# Changing an antibody Fv against a DUF4351 protein

The target is a DUF4351 domain-containing protein from Pseudomonadota.

Target sequence: MIGGSHGAGIDRLPTGRSKGELIVLTRLLTRRFGPLDAAVSERLQKATSAELEQWADNILDARRLEEVFGVG

Starting Fv, numbered sequentially along each chain: VH: QVQLQQSGSELVRPGASVKLSCKASGYTSTYARTHWVKQRPGQGLEWIGTIRTSSGKTYYDEKFKNKATLTVDTSSSTAFMQLSSLTSEDSAVYFCTRFELDEGTGVSLLYWGQGTLVTVSA VL: QAVVTQESALTTSPGETVTLTCRSSTGADISRYYINWVQEKPDHFFTGLIGDTSNRLPGVPARFSGSLIGHKAALTITGAQTEDESVYFCALSLSSQLVFGGGTKLTVL

Co-folded model of the target and the binder:
């Protein structure tokens, strides 16, 4: 049941370019940290382009998966 | 394999500026950081600053924020560092390094350029 | 601002095991950082050895290993060889910065 507003649903879906970034980032995360659980996969699917770009930089020296997403 | 080719040696006068280049080739990613590093004889390595390849966002050590300017041209995979208002204290070998994830090993690797010697002489 | 400390010099002999260390001068647990080890061979030739504390890079001889010992990072050379005579730096990746130790000059006699 998707109760989001008209604009909110669209804003949370990857665009064509963001979809490519999502695929690449998912591969990098899986390579670095192993298989991703469903919660992480869902978070990636909901990410904005800005989030994907930031997380792609964070992964370079993240020591744990949660550090990629900017939580301590 | 990423390779970094830096521009040639510079002999310059005090007060001048110089722009150093660092061209990346091979299998490179837009999701990388380029760090610039200074090495003087008998001294350790000093981090100057970092530029993110994808956004061009820069970070500088406080010591270098009024000395160095970092830029990137993603279409040519080339990073640049301009050093301004040169003094004898700026005579050093300057390295670019590139930090990017190696998909084969799953860890990020530091690739090093060969260094550029800058000599500031009256 | 983190300062990173390494031994200034160590001497070993061929076939011996030697361990180089890297620590934060503030006492912070160094394992919180992404730890790299880098070798400087003569004439300013730098090459990476270890990423993420213990991960040997492709082509790096198996005699090089990385680990944590207490609150320090360690680079161990098991069965040192004369060609291992170099300067070794630890480098910490942190929040878009790269922080270097002072480097350890290893002499193999």
């Amino acid at each position: 049941m998707i109760g989001g507003s008209h604009g909110a649903g669209i804003d949370r879906l990857p665009t064509g370019r963001s979809k490519g970034e999502l695929i690449v980032l998912t591969r990098l995360l899986t390579r670095r940290f192993g298989p991703l659980d469903a919660a992480v996969s869902e978070r990636l699917q909901k990410a904005t382009s800005a989030e994907l770009e930031q997380w792609a930089d964070n992964i370079l020296d993240a020591r744990r998966l949660e550090e990629v997403f900017g939580v301590g | 394999q990423v390779q970094l080719q830096q521009s040639g040696s510079e002999l310059v006068r005090p007060g001048a500026s110089v722009k150093l280049s660092c061209k990346a080739s091979g299998y490179t990613s837009t999701y990388a950081r380029t760090h610039w590093v200074k090495q003087r004889p008998g001294q350790g390595l000093e981090w100057i600053g970092t530029i993110r390849t994808s956004s061009g966002k820069t970070y500088y050590d406080e010591k270098f924020k009024n000395k160095a300017t970092l830029t990137v041209d993603t279409s040519s995979s080339t990073a640049f560092m301009q050093l301004s208002s040169l003094t004898s204290e700026d005579s050093a070998v300057y390295f670019c390094t590139r930090f990017e994830l190696d998909e084969g090993t799953g860890v990020s690797l530091l690739y090093w350029g060969q260094g550029t010697l800058v000599t500031v002489s009256a | 601002q983190a300062v990173v400390t390494q031994e200034s010099a160590l001497t070993t002999s061929p076939g011996e095991t030697v361990t180089l260390t890297c620590r934060s001068s503030t006492g912070a647990d160094i394992s919180r950082y992404y730890i790299n080890w880098v070798q400087e061979k003569p004439d300013h030739f730098f090459t990476g050895l270890i990423g993420d504390t213990s991960n040997r890079l492709p082509g790096v001889p198996a005699r090089f290993s990385g680990s944590l010992i207490g609150h320090k990072a360690a680079l161990t050379i098991t069965g040192a060889q004369t060609e291992d005579e170099s300067v070794y730096f630890c480098a910490l990746s942190l929040s878009s910065q790269l922080v270097f130790g002072g480097g350890t000059k290893l002499t193999v006699l």

Every structure here, and every verdict on binding, is computed rather than measured.

## Step 1: heavy-chain Y31F, R33F and L101R; light-chain Y33R

Heavy-chain Tyr31 and Leu101 rest on target Ala56 and Leu28, while heavy-chain Arg33 forms salt bridges with target Asp57 and Asp61. Light-chain Tyr33 grazes target Arg63. Do these changes tighten or loosen the modelled complex?

They loosen it greatly, leaving no reliable pose. Lost charge pairing may contribute, though no change is isolated. The starting design remains the current lead.

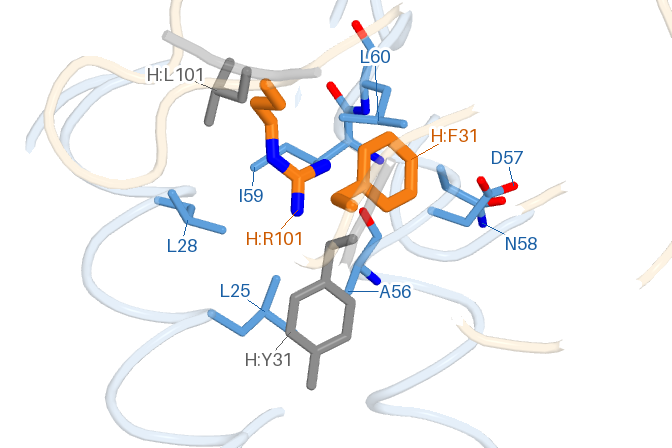
Heavy-chain Y31F and L101R overlaid on the earlier pose, with old side chains gray, new ones orange, and target residues, including Leu28 and Ala56, blue. In every panel, a dashed line is a polar contact in that particular model; the description keeps to bonds found in a majority of the models.

## Step 2: heavy-chain S54T

The binder's Ser54 has no lasting target contact. True or false: S54T weakens predicted binding?

True, and severely, so it is dropped. The binder cannot be placed with confidence, and the contacts do not explain why.

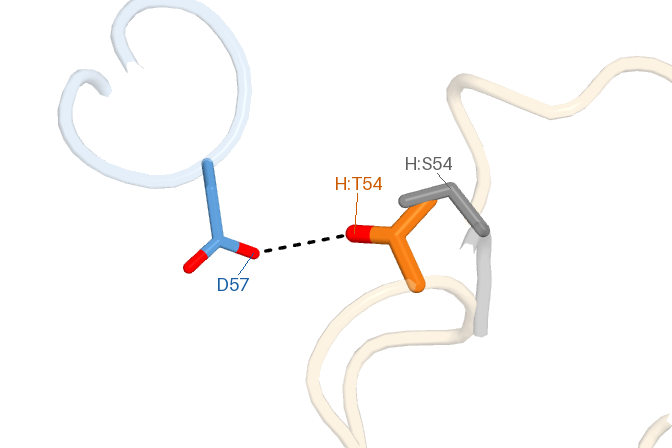
Heavy-chain S54T beside target Asp57.

## Step 3: heavy-chain S54T, E103Y and G106L; light-chain L94G

Heavy-chain Ser54 lacks a steady partner, Glu103 meets target Leu28 and Arg31, and heavy-chain Gly106 brushes target Arg31 and Arg32. Light-chain Leu94 skims target Asp61. Is this variant predicted to bind more tightly than the current lead?

Yes, and all four changes carry forward. In a shifted pose, heavy-chain Thr54 hydrogen-bonds to target Asp57, Tyr103 covers target Val24, and Leu106 lies against target Arg27 and Leu28. Added nonpolar packing may help. Since S54T alone fares badly, its effect seems to depend on its companions.

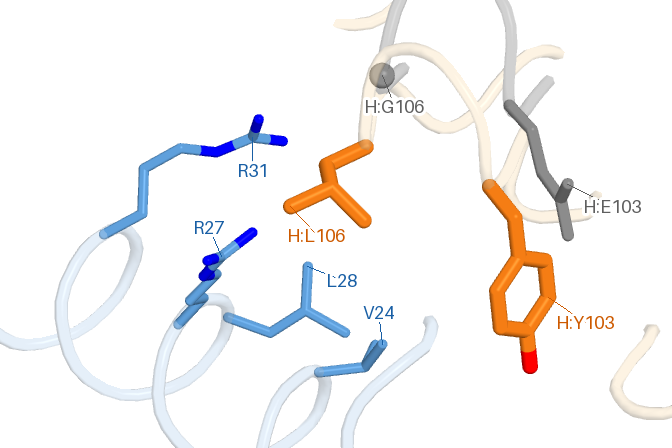
Heavy-chain G106L and E103Y near target Val24, Arg27 and Leu28, with the old binder overlaid on the new pose.

## Step 4: heavy-chain Y31R, F99E, L106D and V107L

The binder's Tyr31 touches target Glu53, Ala56 and Asp57. Its Phe99 and Leu106 cover target Leu60, Arg27 and Leu28, and its Val107 grazes target Arg31. What do these changes do to computed affinity?

They reduce it sharply and are discarded. No dependable pose emerges, plausibly because charged groups make poor partners for the target's leucines.

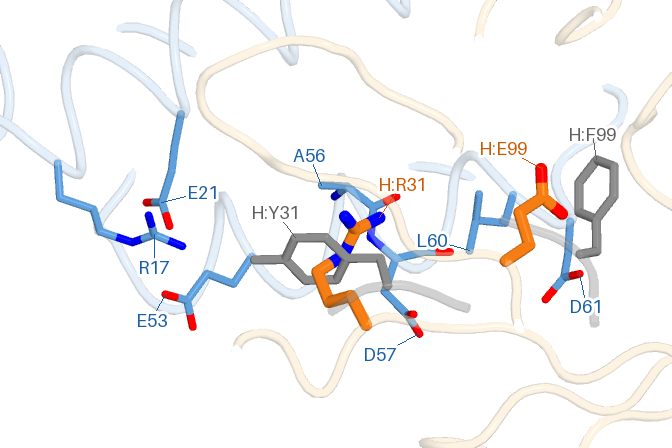
Heavy-chain Y31R and F99E with target Glu53, Asp57 and Leu60.

## Step 5: heavy-chain F99A and V107I; light-chain G94D and S95A

Heavy-chain Phe99 rests on target Leu60, and Val107 brushes target Arg31. At target Asp61, light-chain Gly94 makes faint contact and Ser95 shares a backbone hydrogen bond. If the current lead acquires these changes, which way is binding expected to move?

Far downward, with no trustworthy pose, so the lead stands. Losing the aromatic ring or placing an acid near target Asp61 could be responsible.

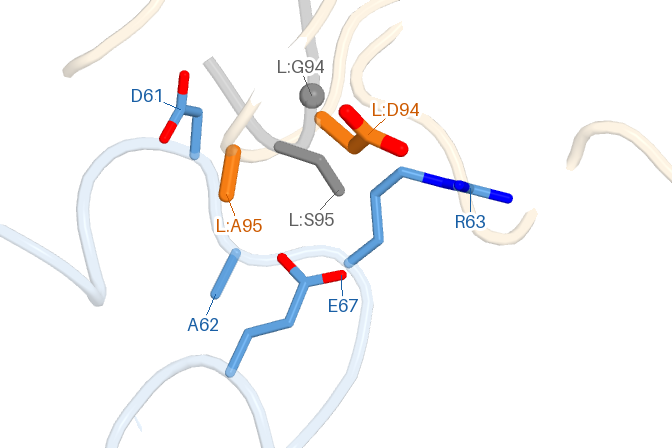
Light-chain S95A and G94D overlaid on the earlier pose, near target Asp61 and Arg63.

## Step 6: heavy-chain Y31K; light-chain S95F

Heavy-chain Tyr31 lies along target Glu53, Ala56 and Asp57, and light-chain Ser95 bonds to the backbone of target Asp61. Does the modelled complex tighten or loosen?

It loosens considerably, and neither change is kept. The pose shifts: the binder's Lys31 misses target Ala56, and its Phe95 trades the backbone bond for contact with target Arg32 and Arg63. The ring may be too bulky for the earlier arrangement.

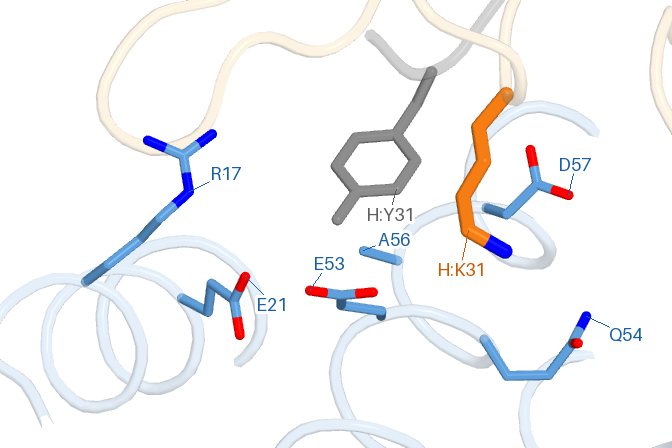
Heavy-chain Y31K near target Glu53, Ala56 and Asp57.

## Step 7: light-chain S95K

Here only the binder's Ser95, backbone partner of target Asp61, changes. True or false: predicted binding weakens?

True, so serine stays. The lysine hardly reaches target Asp61, and heavy-chain Arg52 and Thr54 lose their hydrogen bonds to target Asn58 and Asp57. A long side chain probably fits this pose poorly, despite its complementary charge.

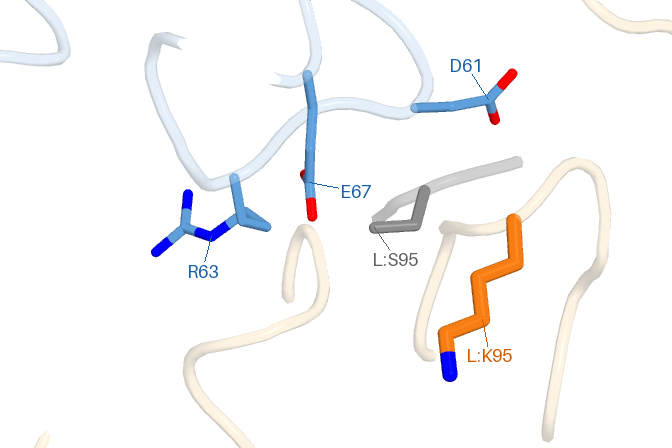
Light-chain S95K with target Asp61, Arg63 and Glu67.

## Step 8: heavy-chain L101I; light-chain S95G

Heavy-chain Leu101 sits against target Leu28, and light-chain Ser95 holds the backbone of target Asp61. Does this variant bind more tightly in the model?

Yes, and it becomes the current lead. Heavy-chain Ile101 spans target Leu28 and Leu60, heavy-chain Tyr31 also reaches Leu60, and light-chain Gly95 keeps the backbone bond. Isoleucine's branching may suit the leucine pair, or glycine may ease the loop; their effects are not separated.

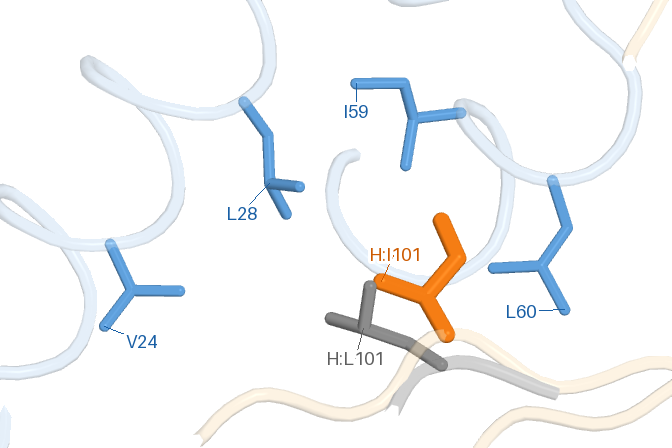
Heavy-chain L101I beside target Leu28 and Leu60.

## Step 9: heavy-chain Y31W, R33Y and T54N; light-chain G95K

Heavy-chain Tyr31, Arg33 and Thr54 all meet target Asp57, while heavy-chain Arg33 and light-chain Gly95 hold target Asp61. What happens to predicted affinity?

It falls steeply, and the lead is unchanged. In a new pose, heavy-chain Trp31 moves toward target Val24 and Leu28, heavy-chain Tyr33 hydrogen-bonds to target Asp57, and heavy-chain Asn54 loses contact. Light-chain Lys95 gains a salt bridge to target Asp61, which apparently cannot offset the losses, including arginine's charge pairs.

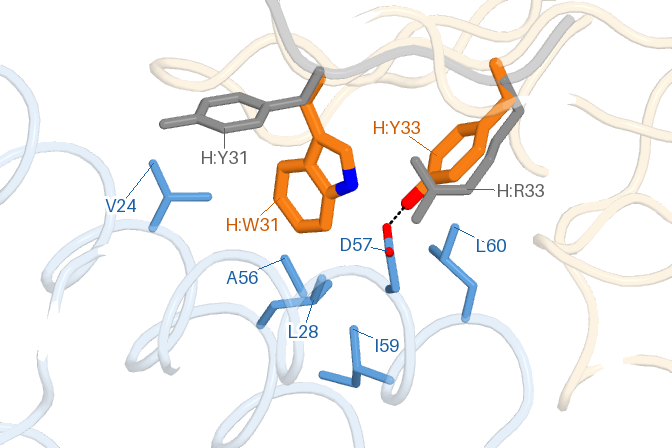
Heavy-chain Y31W and R33Y near target Leu28, Asp57 and Leu60, with the old binder overlaid on the new pose.

## Step 10: light-chain G94Q

The binder's Gly94 only skims target Asp61 and Arg63. With glutamine there, which way would computed binding move?

Far downward, so glycine stays. Glutamine merely grazes target Arg63, light-chain Arg32 and Tyr33 stop packing against that residue, and light-chain Tyr34 loses its bond to the backbone of target Ile59. The added bulk probably disturbs the neighbouring CDR-L1 loop.

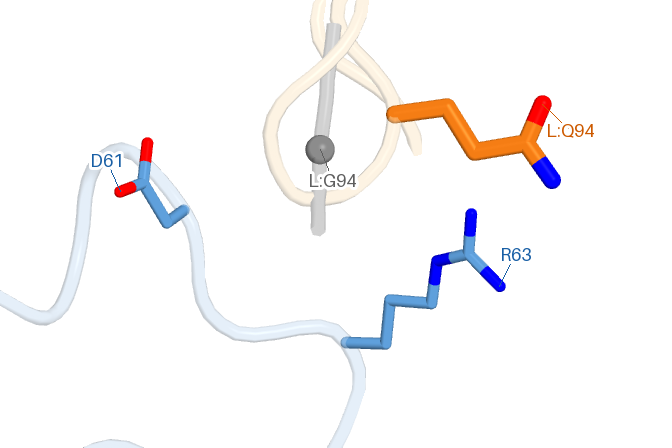
Light-chain G94Q near target Asp61 and Arg63.

## Step 11: heavy-chain G104Y

The binder's Gly104 makes no persistent target contact. Does tyrosine tighten or loosen the modelled complex?

Neither; it is about the same, and the change is not adopted. Tyrosine also finds no partner, suggesting this position lies outside the interface.

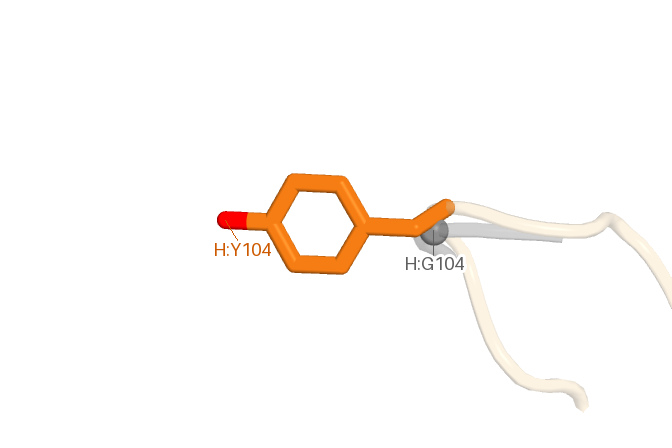
Heavy-chain G104Y, with no target residue close enough to draw.

## Step 12: heavy-chain R33I, R52F and T54G; light-chain S96A

Heavy-chain Arg33 and Arg52 pair with target Asp57 and Asp61, which also hydrogen-bond to heavy-chain Thr54 and light-chain Ser96, respectively. True or false: these changes strengthen predicted binding?

False; it becomes much weaker, and they are dropped. The pose shifts, heavy-chain Ile33 and Phe52 settle on target Leu60, light-chain Ala96 bonds to its backbone, and heavy-chain Gly54 has no steady contact. Nonpolar packing seems a poor replacement for the polar network around the aspartates.

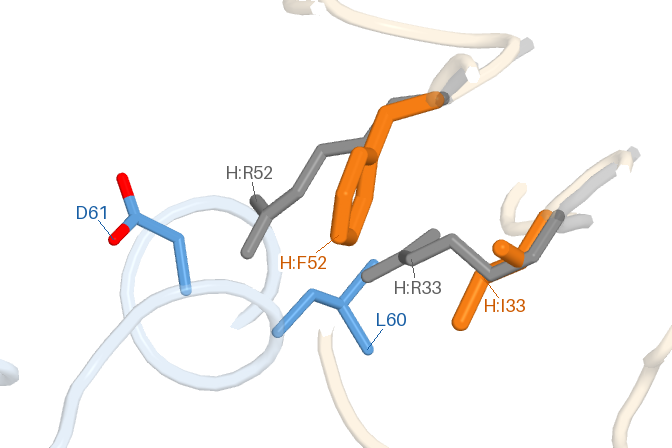
Heavy-chain R52F and R33I near target Leu60 and Asp61, with the old binder overlaid on the new pose.

## Step 13: heavy-chain S108A

The binder's Ser108, which loses its hold on target Leu60 in step 3, has no stable contact. Is the alanine variant predicted to bind more tightly?

Yes, and it becomes the current lead. Alanine makes no stable contact either, and heavy-chain Tyr31 slips off target Leu60, so the contacts leave this gain unexplained.

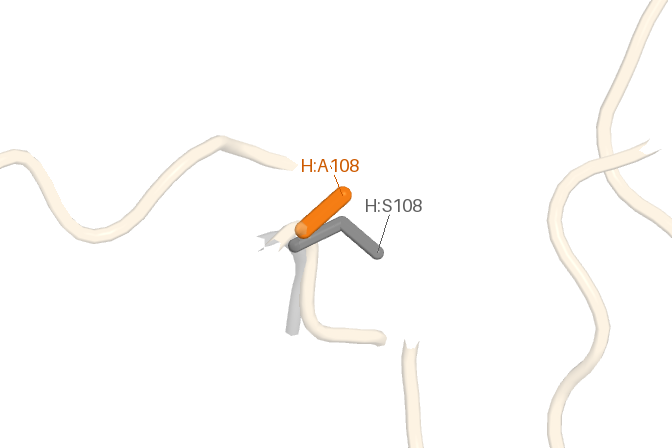
Heavy-chain S108A, with no target residue near enough to show.

## Step 14: heavy-chain V107E

The binder's Val107 lightly touches target Arg31. What does glutamate do to computed affinity?

It reduces it, so valine stays. Glutamate finds no steady partner, and target Arg31 loses its salt bridge to light-chain Asp52 while gaining packing from heavy-chain Leu106. The new acid may unsettle an existing charge pair without forming its own.

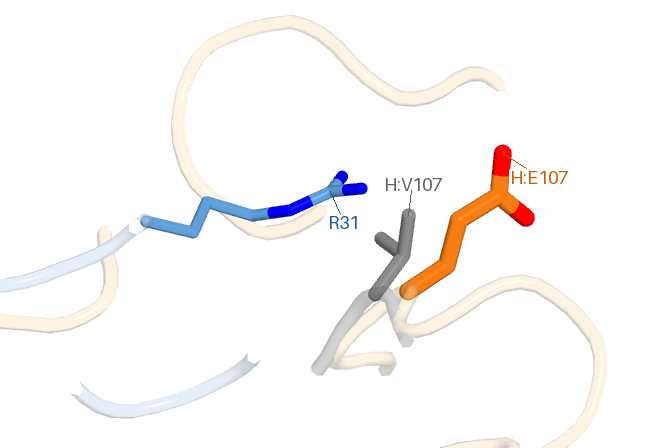
Heavy-chain V107E near target Arg31.

## Step 15: heavy-chain R33Q, R52K and L106V; light-chain Y34F

Both heavy-chain arginines engage target Asp57 and Asp61, and heavy-chain Leu106 covers target Arg27 and Leu28. Light-chain Tyr34 hydrogen-bonds to target Arg32 and Ile59. Where would these changes move predicted binding?

Far downward, and they are not kept. Heavy-chain Lys52 preserves the salt bridges and Val106 still packs, but Gln33 retains only target Leu60, and light-chain Phe34 loses the hydrogen bonds. The missing charge and hydroxyl are the likeliest causes.

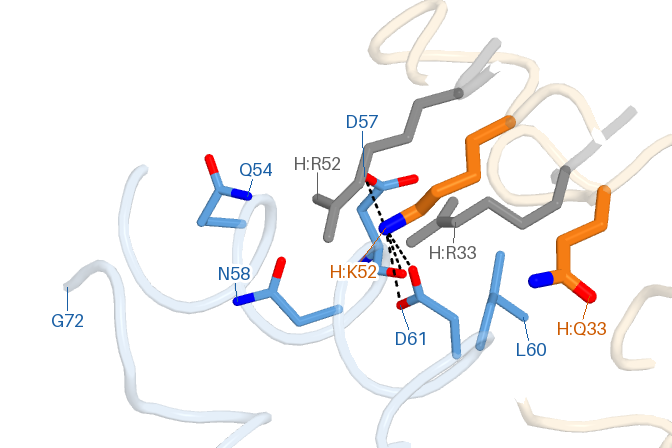
Heavy-chain R52K and R33Q with target Asp57, Leu60 and Asp61.

## The final design

The best design comes from step 13 and is predicted to bind far better than the start, with a confidently modelled interface. It carries heavy-chain S54T, L101I, E103Y, G106L and S108A, plus light-chain L94G and S95G.

Final Fv: VH: QVQLQQSGSELVRPGASVKLSCKASGYTSTYARTHWVKQRPGQGLEWIGTIRTTSGKTYYDEKFKNKATLTVDTSSSTAFMQLSSLTSEDSAVYFCTRFEIDYGTLVALLYWGQGTLVTVSA VL: QAVVTQESALTTSPGETVTLTCRSSTGADISRYYINWVQEKPDHFFTGLIGDTSNRLPGVPARFSGSLIGHKAALTITGAQTEDESVYFCALSGGSQLVFGGGTKLTVL

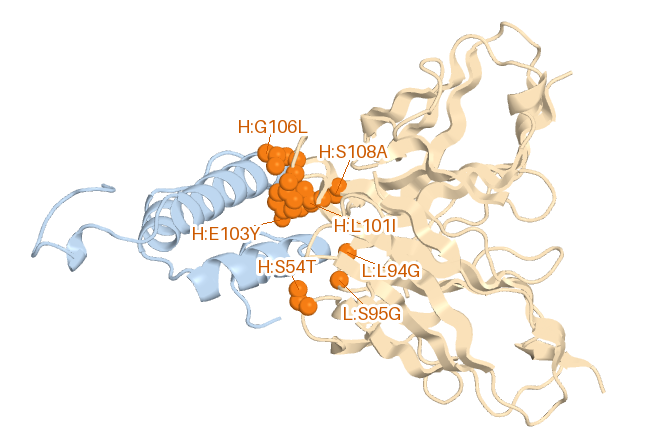
The final complex, with the target pale blue, the binder pale orange and changed side chains as orange spheres.

## What this target wants

The predictions favor positive and hydrogen-bonding groups around target Asp57 and Asp61, supplied by heavy-chain Arg33, Arg52 and Thr54 and light-chain Ser96. Over target Val24, Leu28, Ala56 and Leu60, they favor aromatic or aliphatic side chains: heavy-chain Tyr31, Phe99, Ile101, Tyr103 and Leu106. Light-chain Asp52 supplies an acid for target Arg31, and light-chain Tyr34 a hydroxyl for target Arg32.

They also favor small residues: glycine at light-chain 94 and 95, and alanine at heavy-chain 108. They disfavor bulk at those light-chain positions and an acid at heavy-chain 107. Judging from combined changes only, it also seems best to avoid neutralizing the heavy-chain arginines or putting charges on the nonpolar patch.